User: The target is a DUF11 domain-containing protein from Crossiella.

Target sequence: MRKLALTAIGLTVLAVTAPVANAAPALQWDIAMASNVTDIQAYNGEAFNFELTVTNLGTESGSVGAVHAPRVKGLKLTATGEGWDCVPEPSEPWSFFCMNQVNLQHGQSLPKITVTGVTDGSTSHTFIPVTADGHRRSEQNHTNNVVNIQVTSYDH

Starting minibinder: MPEYLKKFLKMYEKALKNSAKLLEEAKKDPEKAKDKVEFAADRLEVYNKYLEKYIEAWEKELEKQ

Computed backbone of the complex, before any changes:
């Protein structure tokens, strides 16, 4: 009788505190990335852009490893940002590769990366998966560090 | 040496210098020293992975000569 009463009270308290308390608890290691736009329409040969923001949502301080995107057929990408060291499209696996070593506290964001793209008309629909690598091997949330950009391009 | 490797190596050098600075900070704060050492090691491991990819790109270019 005493054990059942305590168990029922404990379950009720946990249920009330869980939904009222907030969103899910912050993880120790969690680099997140967002874009200002994810669906872009552009004319071939004309520049379009999107802006990426990297935020440390984890409770531990840390820096992002890198932000990068693969080569995409018919698409030229160039990336810049205050405090970012971006390498030109240097090799087969990446179209741009940007590094930033600023240590972020919980909730802090880096300055935006501006990505400028130009389509050459060889495709009308382009998909750009952009990844922000975590700063720790034990990165616990891998679902919020990829942003998928869709570009639909047209002739004039 | 290709220009992309030169640029990456400058960024890699910066990562090494920042890791050394972090280890000096670890000396000043014994309570957080383990975390700072682990963070420096993890960051360098990530950058070493990127270095391998850039060296591989250069090796492929040399094989075409």
């Amino acid at each position: 009788m005493r054990k059942l009463a305590l168990t029922a009270i404990g379950l009720t308290v946990l249920a009330v505190t869980a939904p009222v308390a907030n969103a899910a608890p912050a993880l120790q290691w969690d680099i997140a990335m967002a874009s200002n736009v994810t669906d872009i329409q552009a004319y071939n040969g004309e520049a379009f852009n999107f802006e990426l923001t990297v935020t440390n949502l984890g409770t531990e301080s840390g820096s992002v490893g890198a932000v990068h995107a693969p080569r995409v057929k018919g698409l030229k990408l160039t990336a810049t940002g205050e405090g970012w060291d971006c390498v030109p499209e240097p090799s087969e696996p990446w179209s741009f590769f940007c590094m930033n070593q600023v240590n972020l506290q919980h909730g802090q964001s880096l300055p935006k990366i501006t990505v400028t793209g130009v389509t050459d008309g060889s495709t009308s629909h382009t998909f750009i998966p952009v990844t922000a690598d975590g700063h720790r091997r034990s990165e616990q949330n891998h679902t919020n560090n990829v942003v998928n950009i869709q570009v639909t391009s047209y002739d004039h | 040496m290709p220009e992309y490797l030169k640029k990456f190596l400058k960024m890699y050098e910066k990562a090494l210098k920042n890791s050394a600075k972090l280890l000096e900070e670890a000396k000043k704060d014994p309570e957080k020293a383990k975390d700072k050492v682990e963070f420096a090691a993890d960051r360098l491991e990530v950058y070493n992975k990127y270095l391998e990819k850039y060296i591989e790109a250069w090796e492929k270019e040399l094989e075409k000569q």

Advisor: All structures and outcomes here are computed predictions rather than measurements, so real binding may differ.

User: What does Y4W+M11I do to the binder?

Advisor: This mutant scores above the starting design and becomes the template for further mutations. On the binder's first helix, the larger W4 rests against target S91, whereas Y4 met P90. The shorter, branched I11 keeps methionine's contacts with target D85 and M99 but lets go of V87. These contacts do not clearly explain the gain.

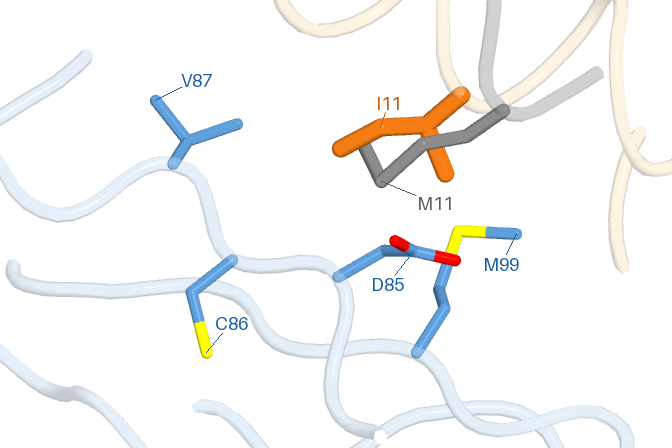
M11I beside target D85, C86, V87 and M99, with the old side chain gray, the new one orange and target residues blue. Only one of the repeated predictions is pictured each time, with dashes for its possible hydrogen bonds; the text goes by what most predictions agree on, which may be fewer bonds.

User: How does K14L+Y50F fare?

Advisor: It is predicted to bind worse than the template. Leucine touches target Q101 but cannot replace K14's salt bridge to target D85. On the second helix, removing Y50's hydroxyl ends its hydrogen bonds to target D133 and the A66 backbone, leaving the ring against F97. Either polar loss could be responsible.

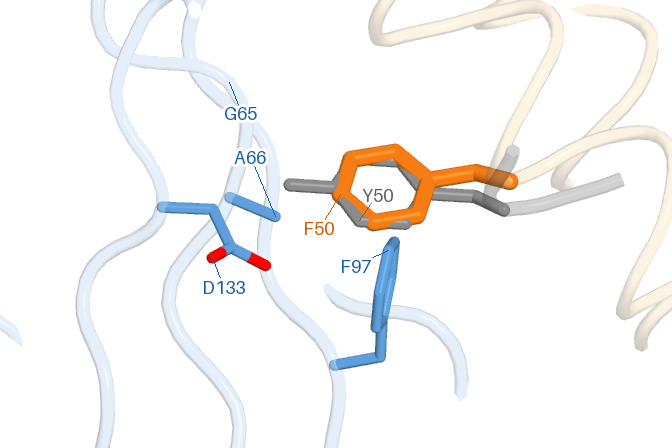
Y50F with target G65, A66, F97 and D133.

User: What about D42E+R43L?

Advisor: The modelled interface improves greatly, making this the new template. Both mutations lie on the second helix, and the binder shifts position. D42 formed salt bridges with target R136 and R137; the longer E42 instead lies against G62 and S63, hydrogen bonding to the S63 backbone. L43 settles against target Q101, which R43 only grazed. Glutamate's reach may help, as may removing a positive charge near the target's arginines.

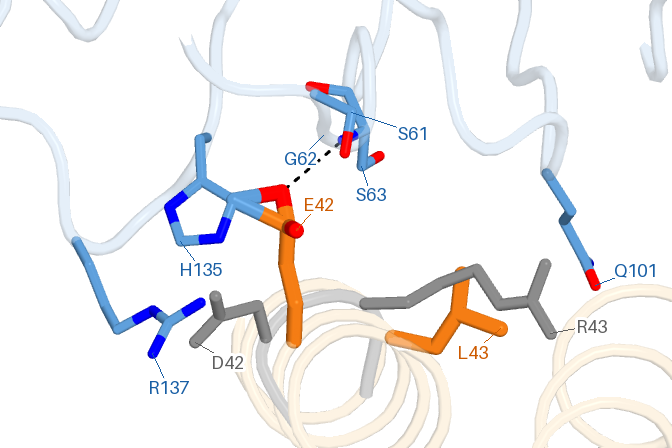
D42E+R43L, with the old binder laid onto the new pose, near target G62, S63, Q101, H135 and R137.

User: And I11K+V46Y?

Advisor: That mutant comes out far behind in the prediction. K11 makes a salt bridge with target D85 but gives up I11's contact with M99 and its backbone hydrogen bond to Q101. Binder V46 hardly reached the target, while Y46 hydrogen bonds to the backbone of G134, H135 and R136. The added polar bonds apparently cannot offset the lost packing or the extra bulk.

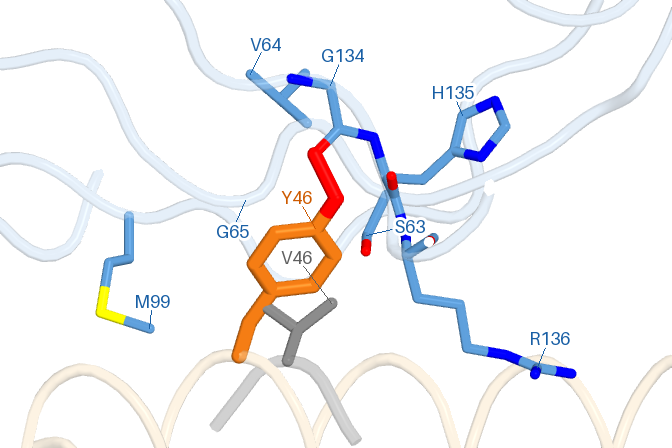
V46Y among target G65, G134, H135 and R136.

User: What happens with K27I+E42D?

Advisor: It scores far below the template. Binder position 27 has no lasting target contact with either side chain. D42 regains its salt bridge to target R136 but abandons G62 and the S63 backbone. This suggests that reaching that loop matters more than pairing charges, although an indirect effect of K27I remains possible.

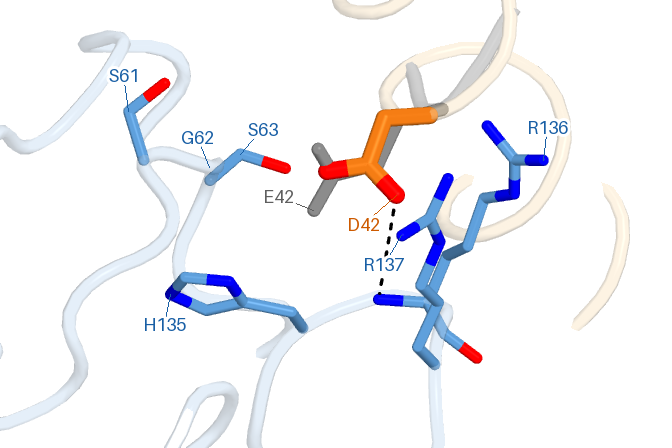
E42D with target G62, S63, R136 and R137.

User: How about K7A+N18E?

Advisor: The pair is predicted to destabilize the complex substantially. Binder K7 hydrogen bonded to the target's C86 backbone and leaned on V87; alanine has no side-chain donor and touches P88 instead. Farther along the first helix, E18 loses N18's hydrogen bond to target Q101. The binder shifts, plausibly because these bonds helped hold it in place.

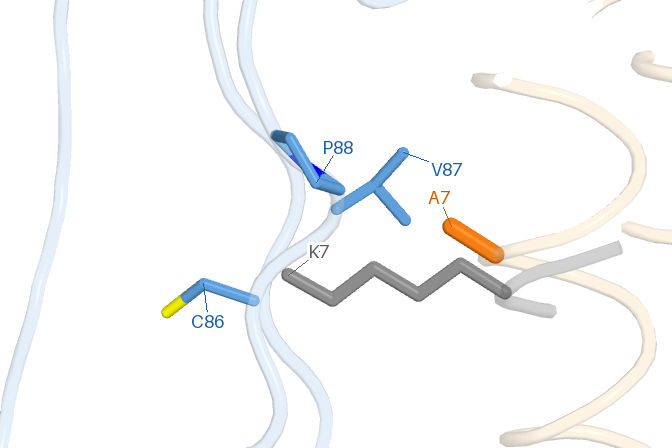
K7A beside target C86, V87 and P88.

User: What is the effect of F39H+V46I?

Advisor: The modelled interface deteriorates sharply. Binder F39 spanned two target loops, touching G62, S63, V102 and N103. The smaller, polar histidine hydrogen bonds to S63 and the Q101 backbone but retains packing only with N103, while binder I46 fits more closely against target G65. Broad nonpolar coverage may suit these loops better than extra hydrogen bonds.

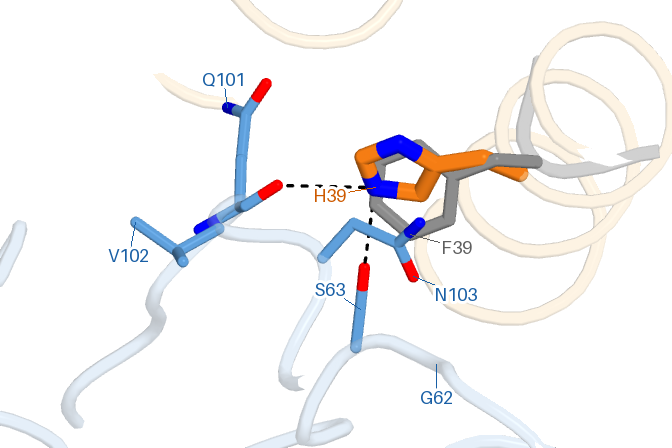
F39H with target G62, S63, Q101, V102 and N103.

User: Where does E42T+Y50R land?

Advisor: It is predicted to bind much worse. The short T42 hydrogen bonds to target R136 instead of the S63 backbone. R50 still touches target F97, but lacks tyrosine's packing against G65, A66 and M99 and its hydrogen bonds to A66 and D133. Both sites lose contacts, so neither can take the blame alone.

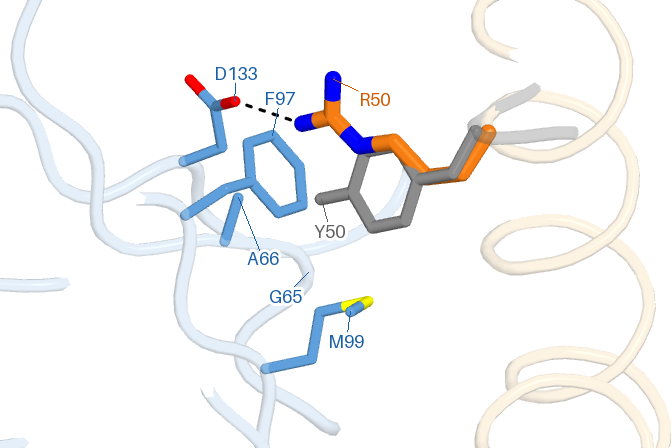
Y50R beside target G65, A66, F97, M99 and D133.

User: What does E38R+L43F change?

Advisor: This mutant scores well below the template. Binder E38 had no steady partner, and arginine there brings a positive charge close to target R136, which probably repels it. F43 touches target Q101 as leucine did, but binder I11 and K14 lose their contacts with Q101, perhaps through crowding by the ring.

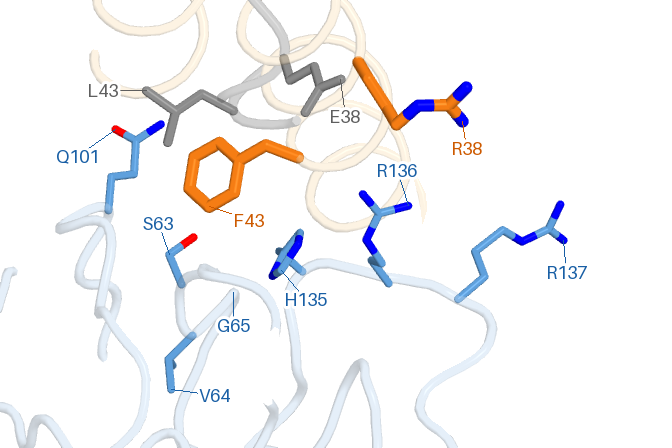
E38R+L43F near target S63, Q101, H135, R136 and R137.

User: And F39W+Y54L?

Advisor: In the prediction it comes out a long way behind. W39 keeps target V102 and N103 and bonds to the Q101 backbone, but leaves G62 and S63. Binder Y54 lay against target V87, P90 and F97 and hydrogen bonded to the P88 backbone; L54 trades all this for W94. Like histidine, tryptophan fails to reproduce phenylalanine's packing, though Y54L could equally explain the decline.

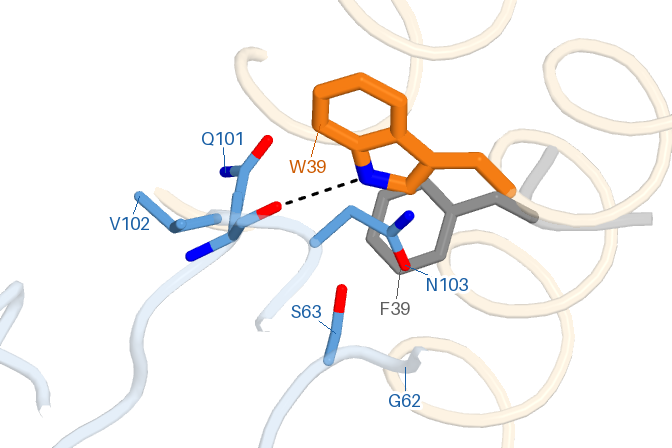
F39W among target G62, S63, Q101, V102 and N103.

User: What comes of F8R+Y47D?

Advisor: It is predicted to bind far worse. In the template, F8 and Y47 both touch target M99, one from each helix, and Y47 also meets Q101. The mutant cannot be placed reliably, so its contacts are unknown. Putting charges around a nonpolar methionine is probably costly and might also disturb the binder's fold.

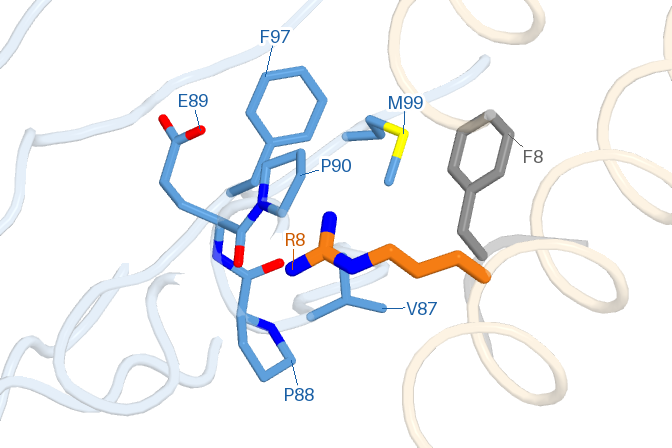
F8R, with the mutant laid onto the template's pose, near target V87, P88, F97 and M99.

User: How does I11M+A15G compare?

Advisor: The modelled interface deteriorates greatly. M11 keeps target D85 and M99 and adds F97, but its backbone no longer hydrogen bonds to Q101. Binder position 15 only brushes Q101 either way. Glycine tends to loosen helices, so the cost could come from flexibility as well as the altered fit.

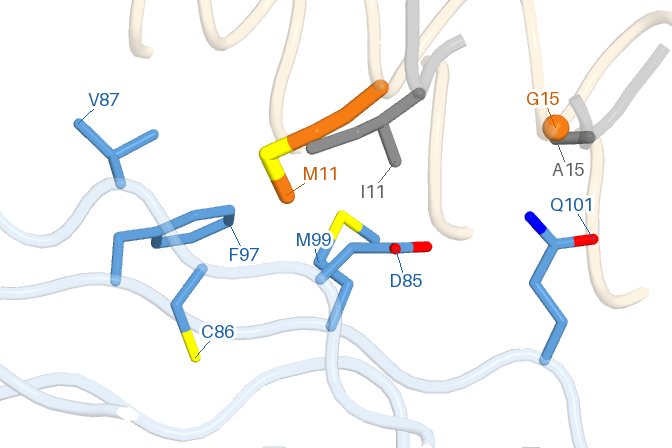
I11M+A15G with target D85, F97, M99 and Q101.

User: What if K7A+E42D is made?

Advisor: The combination is predicted to destabilize the complex strongly. A7 loses lysine's hydrogen bond to the target's C86 backbone, and D42 again exchanges the target's S63 backbone for R136. Each mutation has now fared poorly with different partners, which supports a role for both bonds without isolating either.

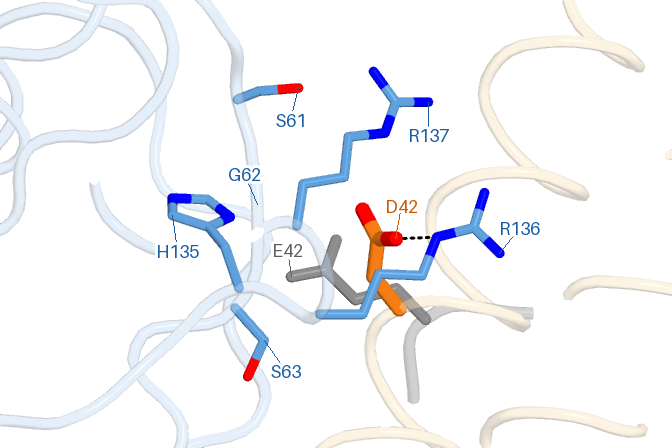
E42D beside target S61, G62, S63 and R136.

User: What about W4L+Y50G?

Advisor: It scores about level with the template, which is retained. L4 keeps target P88 but loses P90 and S91. G50 gives up tyrosine's hydrogen bonds and scarcely reaches target F97. Meanwhile, binder F8 picks up target V87 and F97, and binder E45 forms a salt bridge with target R137. These gains may compensate, though the contacts do not fully explain the tie. Y50 is apparently dispensable here, which cautions against blaming it for earlier declines.

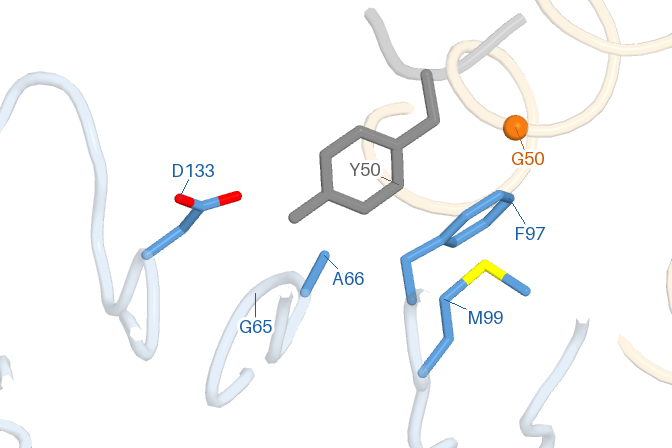
Y50G with target G65, A66, F97, M99 and D133.

User: How does E38L+E42R turn out?

Advisor: It falls far behind in the prediction. Binder position 38 still has no steady target contact. R42 reaches target H135 and the S61 backbone but loses glutamate's hold on G62 and S63. Length alone therefore seems insufficient, and a positive charge may sit poorly near the target's arginines.

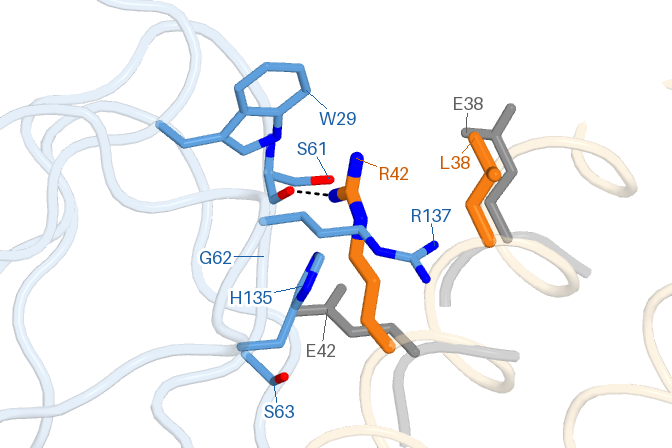
E38L+E42R near target S61, G62, S63, H135 and R137.

User: And N18D+E45L?

Advisor: This mutant is predicted to bind much worse. Aspartate matches asparagine's size but lacks its amide donor, and the hydrogen bond to target Q101 disappears, as it did with N18E. Binder E45 only skimmed target R136 and R137, and L45 has no steady contact. The binder shifts, possibly because of the missing bond or weaker attraction to those arginines.

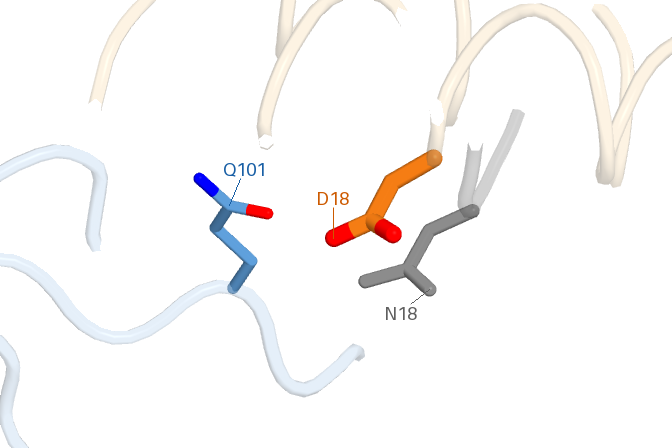
N18D beside target Q101.

User: Which design is best overall?

Advisor: The template carrying Y4W+M11I+D42E+R43L is best. It scores far above the start, and its interface is predicted with confidence.

Final sequence: MPEWLKKFLKIYEKALKNSAKLLEEAKKDPEKAKDKVEFAAELLEVYNKYLEKYIEAWEKELEKQ

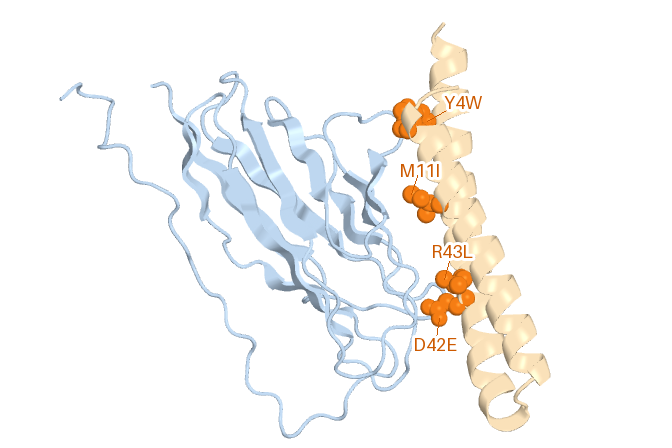
The final complex, with the target pale blue, the binder pale orange and side chains that differ from the start as orange spheres.

User: What does this target want from a binder?

Advisor: The predictions favor nonpolar packing around target M99 and F97, flanked by hydrogen bonds to exposed backbone. Since mutations came in pairs, individual preferences are inferences.

On the binder's first helix, they favor F8 and I11 against target M99, K7 reaching the C86 backbone, K14 pairing with D85, and a neutral amide at position 18 for Q101. On the second, they favor F39 spanning the target's S63 and N103 loops, E42 reaching the S63 backbone, L43 against Q101, aromatic Y47 on M99, and Y54 bonding to the P88 backbone. Binder W4 and Y50 make broad contacts but can be replaced together at little predicted cost.

The predictions discourage charges at binder positions 8, 11 and 47, acids at 18, arginine at 38 or 42, and shorter side chains at 7 or 42. They also caution against trading established packing for new salt bridges or hydrogen bonds.